# Interface edits in a nanobody against a DUF1330 domain-containing protein

The starting design is a nanobody (VHH) that sits against a DUF1330 domain-containing protein from Rhodospirillales, mainly through its CDR3 loop. All structures and binding effects described here are computed, and none has been measured.

Target sequence: MSAYMIFDVRRGDDRDAMKPYGEKVMSTLEPYGGKIIAASDDVVVREGDWDFDRILIVEFPSMEAAQAWYDSPEYQEILPIRLKANSDQMVIVDGLSAD

Starting binder sequence: QVQLVESGGGLVQAGGSLRLSCAASGRTSSLFAMGWFRQAQGKEREFVATILRLNGKTYYTNSVKGRFTISRDDATNTVYLQMNSLKPEDTAIYYCAAQVDYWYSDPEEASDFSYWGQGTQVTVSS

Residues are numbered sequentially along each chain, not by an antibody scheme.

CDR3 reaches between the target's helices and strands. Binder W103 lies against target F7, V25, L29 and L56, flanked by binder Y102 on target M26 and I36 and binder Y104 on target V9, M18 and Y21. Backbone hydrogen bonds tie this stretch to target R54. Salt bridges join binder D112 to target R15 and K19, and binder K57, in CDR2, to target D42.

Each variant is built on and compared with the template, the best design so far. Edits always name binder residues.

## Y104I and S105A

With Y104I and S105A in CDR3, predicted binding to the target goes up. Y104 reaches target V9, M18 and Y21 and hydrogen-bonds to target D88. The smaller isoleucine gives up that bond, packs against target R11, R15 and M18, and gains backbone hydrogen bonds to both arginines. A105 keeps the backbone bond to target R54, which needs no serine hydroxyl.

Binder W103 loses its own bond to target R54 but gains contact with target V9, while CDR1 picks up target M26 and E30. The loop may settle better around a compact residue, though neither edit is tested alone. This variant becomes the template.

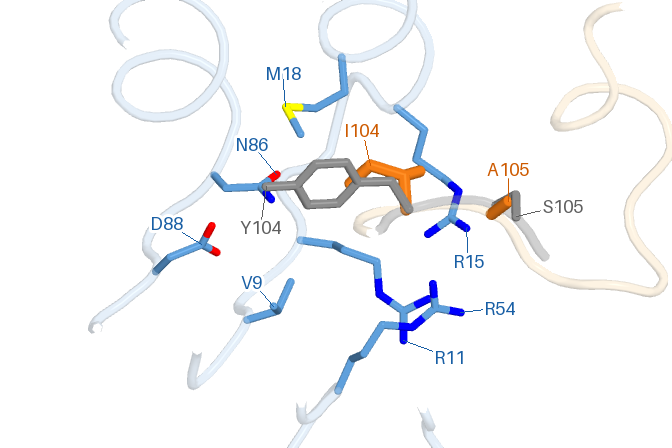
Y104I and S105A near target R11, R15, M18, R54 and D88, with old side chains in gray, new ones in orange and target residues in blue. In every panel, a dashed line is a polar contact in that particular model; the description keeps to bonds found in a majority of the models.

## Y102L and I104V

A binder carrying Y102L and I104V is predicted to underperform the template. V104 keeps the partners of isoleucine. Leucine at 102 stays on target I36 but leaves the helix residue M26 for target A39 and L56 on the strands. CDR1 also loses its hold on target M26 and E30, so weaker contact with that helix may explain the decline. Neither edit is kept.

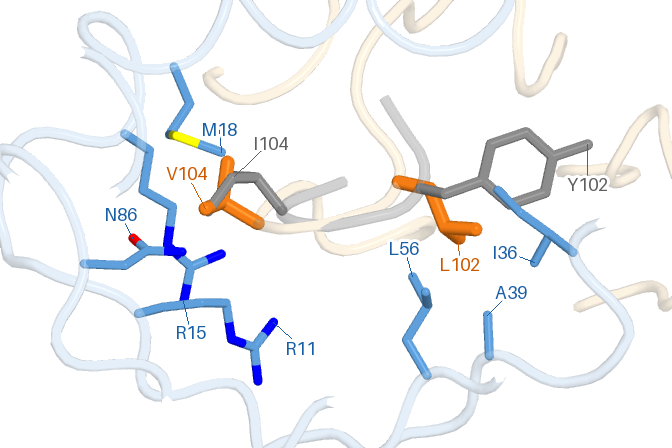
Y102L and I104V with target R11, R15, M18, I36, A39 and L56.

## A105Y and D112N

Predicted binding under A105Y and D112N is severely impaired, and no reliable binding position emerges. In the template, A105 bonds through its backbone to target R54, and D112 pairs with target R15. Tyrosine may crowd the first site, while neutral asparagine cannot form a salt bridge at the second. The template stands.

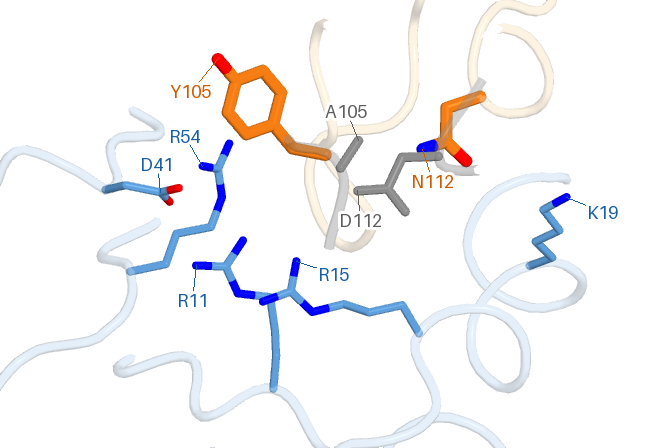
A105Y and D112N with target R11, R15, K19 and R54.

## S30E and V100Y

Swapping in S30E and V100Y gives a binder expected to bind much like the template. Position 30, in CDR1, still touches target M26, and position 100, in CDR3, still touches target E23, so the larger side chains find no new partners. Binder R27 and S29 lose their polar links to target E30 without an evident net cost. The edits are not carried forward.

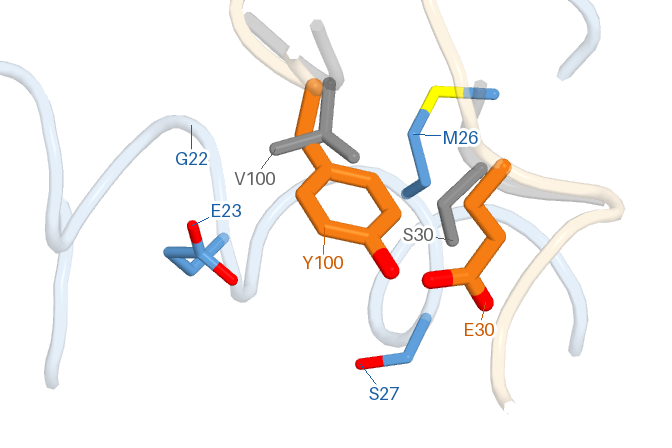
S30E and V100Y with target G22, E23, M26 and S27.

## D101G and D112I

When D101G and D112I are made, predicted binding falls steeply, leaving the placement of the nanobody uncertain. Glycine removes the side chain lying against target G22 and may loosen CDR3. Isoleucine puts a hydrocarbon where aspartate balances the charge of target R15. Either could contribute, and both are discarded.

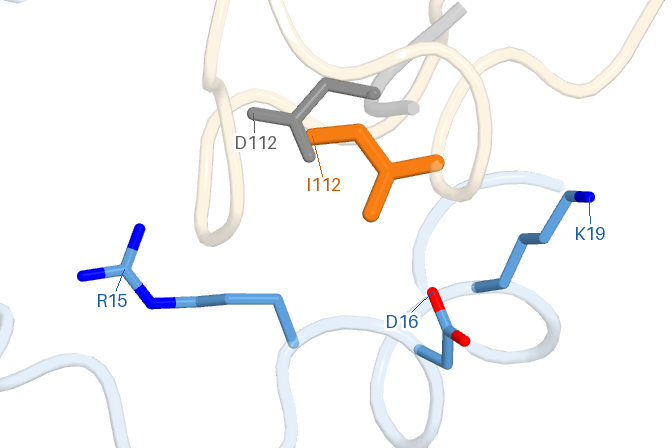
D112I with target R15, D16 and K19.

## Y102H and D106Y

With Y102H and D106Y included, the binder is predicted to fall far short of the template, with no dependable model of the complex. Histidine is a smaller, more polar ring than the tyrosine resting on target M26 and I36. D106 only grazes target R15 and R54, but tyrosine adds bulk and removes a negative charge near those arginines. This pair cannot show which change matters, and the template is retained.

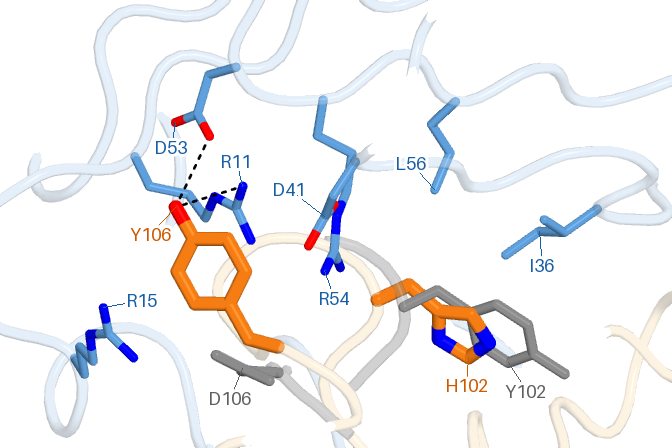
Y102H and D106Y with target R15, I36, R54 and L56.

## A105M and Y115F

Computed binding under A105M and Y115F is sharply reduced, and the nanobody finds no well-defined seat. Methionine, like tyrosine earlier, puts a large side chain where alanine bonds to target R54. Phenylalanine at 115, at the end of CDR3, lacks the hydroxyl for hydrogen bonding to target E23. Crowding at 105 is a plausible cause, and the pair is dropped.

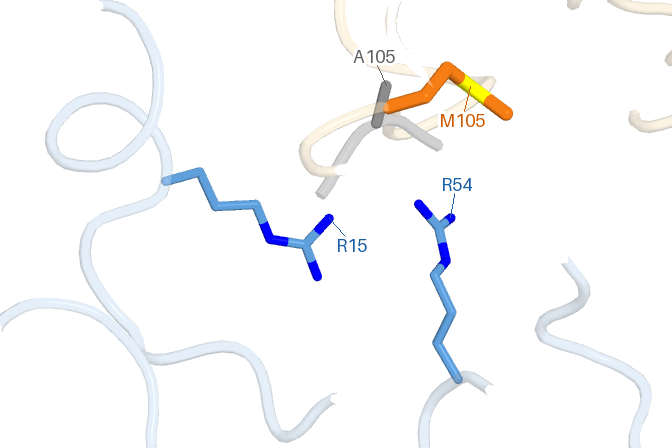
A105M with target R15 and R54.

## D101E and D106L

Introducing D101E and D106L yields a weaker predicted binder. E101 remains against target G22, and L106 now packs against target R15 at the price of a negative charge beside it. Binder V100 and Y115 lose contact with target E23, and binder S29 with target E30. These losses along the helix appear to outweigh the new packing, so the template is unchanged.

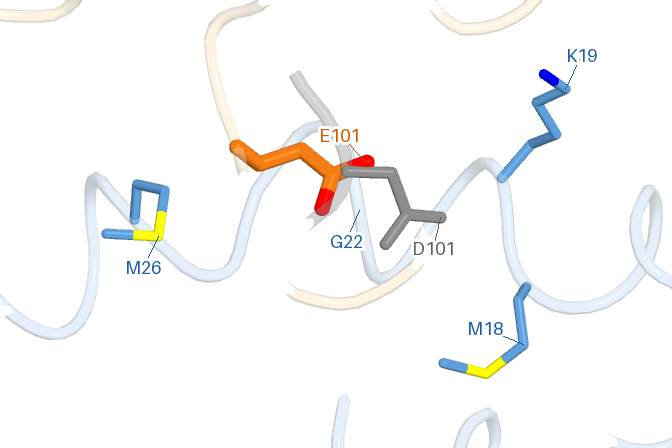
D101E with target M18, K19, G22 and M26.

## I104Y and S111K

If I104Y and S111K are introduced, predicted binding goes down. The restored tyrosine reaches target V9 and Y21 and hydrogen-bonds to target N86 and D88, but the backbone bond to target R11 disappears, as does the bond from binder Y115 to target E23. K111 keeps the backbone bond to target K19 while bringing a positive charge near it. The result is consistent with isoleucine suiting 104, although the lysine could also be responsible. Neither edit is adopted.

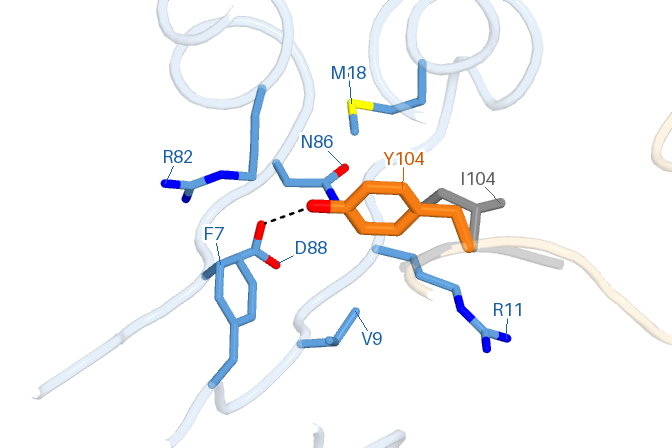
I104Y with target V9, R11, M18, N86 and D88.

## S111P and S114A

A design that includes S111P and S114A is expected to trail the template. Proline, which has no backbone NH and restricts loop shape, loses the hydrogen bond to target K19. A114 gives up serine's faint contact with target E23. Elsewhere, binder D106 approaches the like-charged target D41, and binder R27 loses its salt bridge to target E30. A shifted loop could account for this, and the variant is set aside.

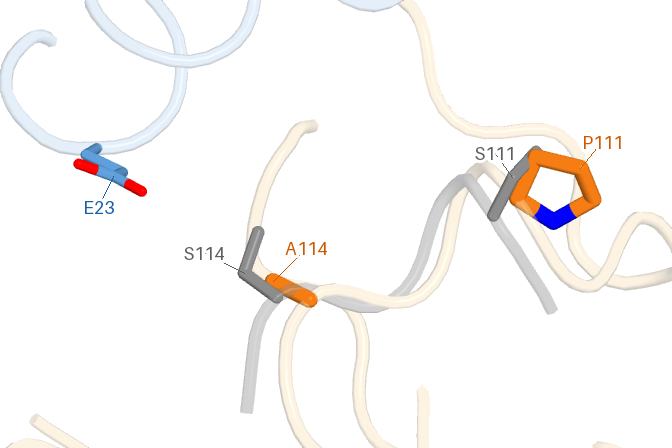
S111P and S114A with target E23.

## D112Y and Y115F

Modelled binding under D112Y and Y115F is impaired. Y112 lies against target R15 and K19 but cannot replace the salt bridge, and F115 loses steady contact with target E23. Binder I104 also loses its backbone bond to target R15, and small gains at target A39 and R11 evidently do not compensate. Since F115 still permits a defined complex here, the earlier collapse more likely involves M105. The template is kept.

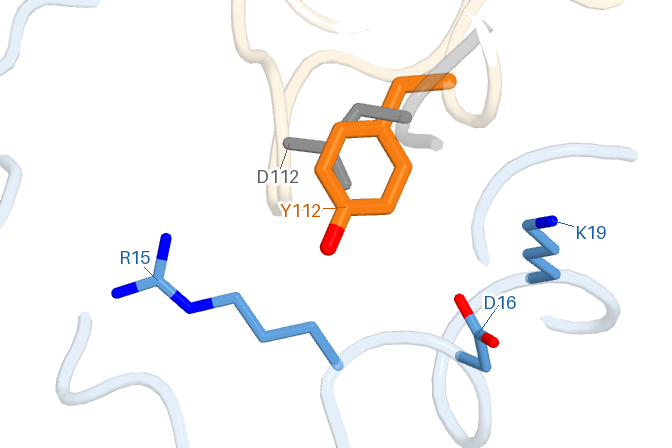
D112Y with target R15, D16 and K19.

## W103R and S114H

Swapping in W103R and S114H leaves a far weaker predicted binder with no credible docking arrangement. In the template, W103 fills a largely hydrophobic pocket lined by target F7, V9, M18, Y21, V25, I36, L56 and R82. Arginine would bury a charge there and forfeit the broad ring surface. Because S114 only brushes target E23, loss of the tryptophan is the likelier cause. Both edits are rejected.

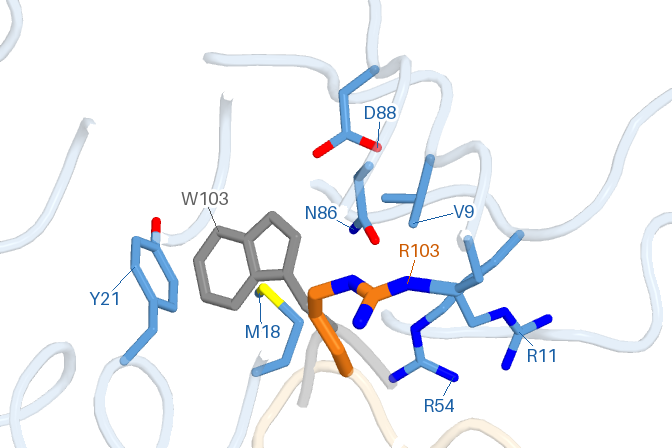
W103R with target V9, M18, Y21 and R54.

## L54I and V100R

With L54I and V100R, predicted binding declines. R100 adds a salt bridge to target E23, which valine only packs against. In CDR2, however, isoleucine at 54 largely loses leucine's contact with target I36, perhaps because it branches closer to the backbone. Binder S29 also loses its bond to target E30. An added charge pair does not ensure a net gain, and the template stays.

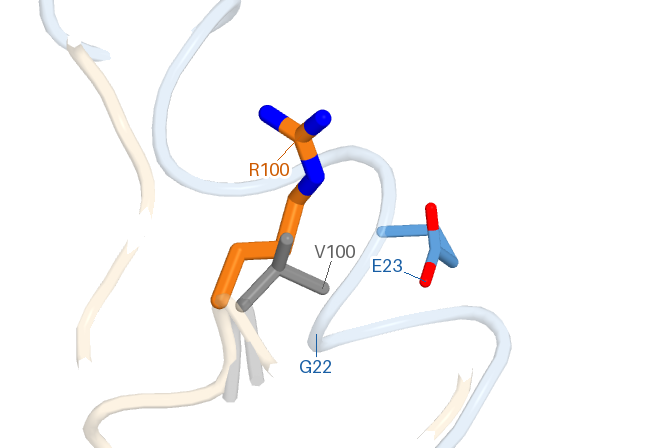
V100R with target G22 and E23.

## S30Y and Y102H

As long as S30Y and Y102H are both included, the binder is predicted to outbind the template. Serine at 30 touches target M26, whereas tyrosine spans target M26 and S27 and hydrogen-bonds to target E30, replacing the bond from binder S29. H102 retains target M26, I36 and the R54 backbone bond and adds target A39. Binder W103 regains its backbone bond to target R54.

Unlike leucine, histidine thus keeps contact with both helix and strand. Its presence here suggests that D106Y drove the earlier failure, although the present gain cannot be divided between the two edits. This variant becomes the template.

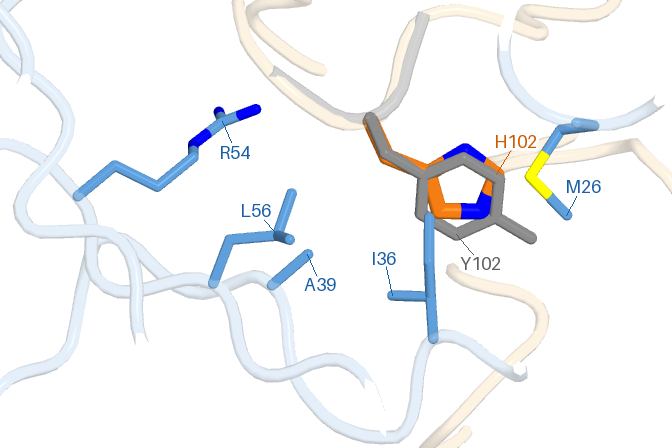
Y102H with target M26, I36, A39, R54 and L56.

## S29G and Y30D

Predicted binding under S29G and Y30D is preserved. Position 29 only skims target M26 as either serine or glycine. D30 keeps contact with target M26 but loses target S27 and trades the hydrogen bond to target E30 for a nearby like charge. The contacts do not explain why this costs so little. The template keeps S29 and Y30.

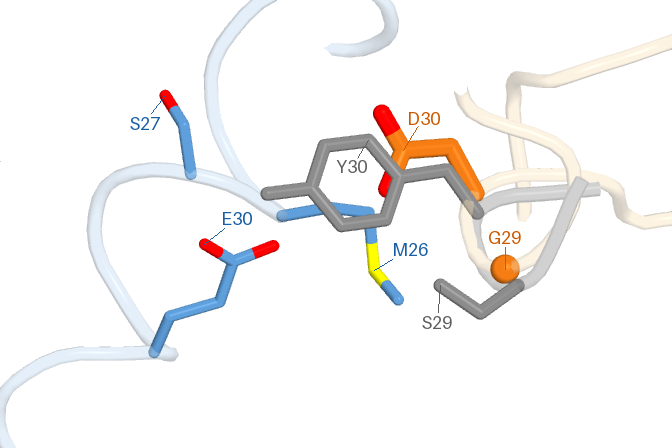
S29G and Y30D with target M26, S27 and E30.

## Y30D and A105S

Combining Y30D with A105S produces a weaker predicted binder. D30 again sits near target E30 without tyrosine's hydrogen bond, while S105 keeps the backbone bond to target R54. Since D30 is tolerated alongside G29, the result hints that alanine suits 105 better than serine, though glycine may instead have helped accommodate the aspartate. Neither edit is retained.

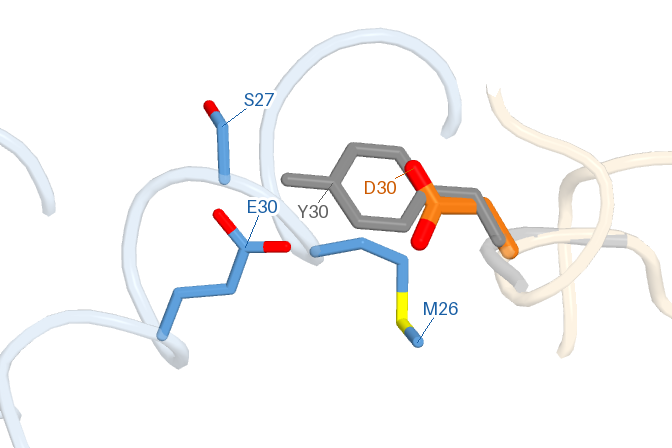
Y30D with target M26, S27 and E30.

## D101N and A105Y

If D101N and A105Y are made, predicted binding drops greatly. N101 stays on target G22 and adds a hydrogen bond to the backbone of target M18. Y105 packs against target R54 but loses alanine's backbone bond to it. Binder W103 and I104 also lose their backbone bonds, to target R54 and to target R11 and R15 respectively. Bulk at 105 plausibly pries this segment away, in line with the other large substitutions there. The template is unchanged.

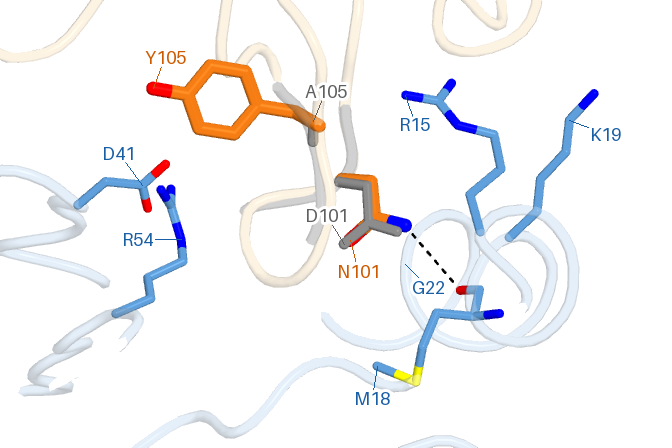
D101N and A105Y with target R15, M18, G22 and R54.

## Y59M and D112E

A binder containing Y59M and D112E is expected to underperform the template. M59, in CDR2, loses tyrosine's marginal contact with target D42. E112 preserves the salt bridge to target R15, yet binder A105 loses its backbone bond to target R54. The longer acid may displace the loop, so charge alone may be insufficient at 112. The pair is not carried forward.

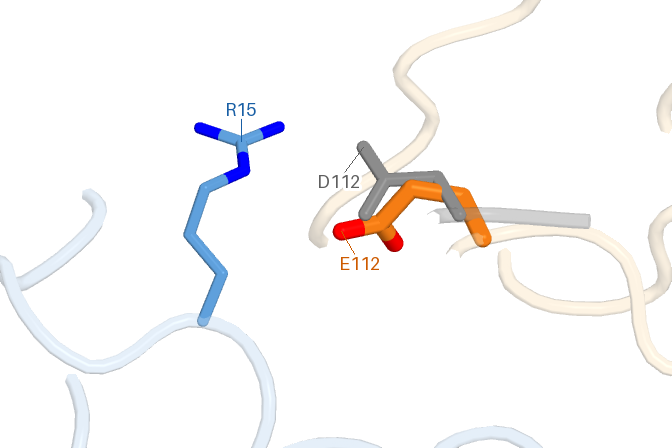
D112E with target R15.

## S29R and A110E

Predicted binding under S29R and A110E is improved. Serine at 29 makes only glancing contact with target M26, whereas the long, positive arginine forms a salt bridge with target E30. Binder Y30 now packs against that glutamate as well. Position 110, in CDR3, has no steady target contact before or after. The contacts point to R29, though an indirect effect of E110 is possible. This variant becomes the template.

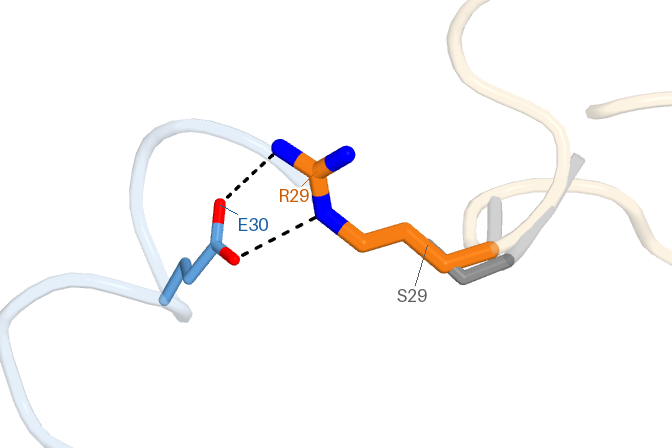
S29R with target E30.

## The final design

The best design overall carries S29R, S30Y, Y102H, Y104I, S105A and A110E. It is predicted to bind far better than the starting design, and its interface is modelled with confidence.

Final binder sequence: QVQLVESGGGLVQAGGSLRLSCAASGRTRYLFAMGWFRQAQGKEREFVATILRLNGKTYYTNSVKGRFTISRDDATNTVYLQMNSLKPEDTAIYYCAAQVDHWIADPEEESDFSYWGQGTQVTVSS

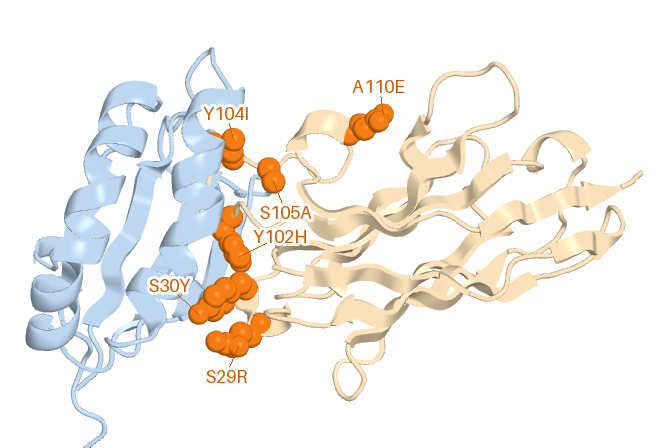
The final complex, with the target in pale blue, the binder in pale orange and side chains that differ from the start as orange spheres.

## What the target wants from a binder

The predictions favor a CDR3 core with tryptophan at 103 in the pocket around target F7, V25 and L56. Beside it, they favor a ring such as histidine at 102 across target M26 and I36, isoleucine at 104 against target R11, R15 and M18, and a small alanine at 105. This arrangement supports backbone hydrogen bonds to target R11 and R54.

Around the core, the favored binder has aspartate at 112 for target R15, tyrosine at 115 for target E23, serine at 111 by target K19 and arginine at 29 for target E30. Binder L54 covers target I36, and binder K57, which is never varied, pairs with target D42. Tyrosine fits at 30, although that position tolerates other residues.

The predictions argue most strongly against bulk at 105 and a charge in place of W103. Variants replacing binder D101, D106 or D112 also all fare worse. Because every edit is made in a pair, these preferences remain inferences, but new side-chain contacts generally fail to repay the loss of the loop's existing hydrogen bonds.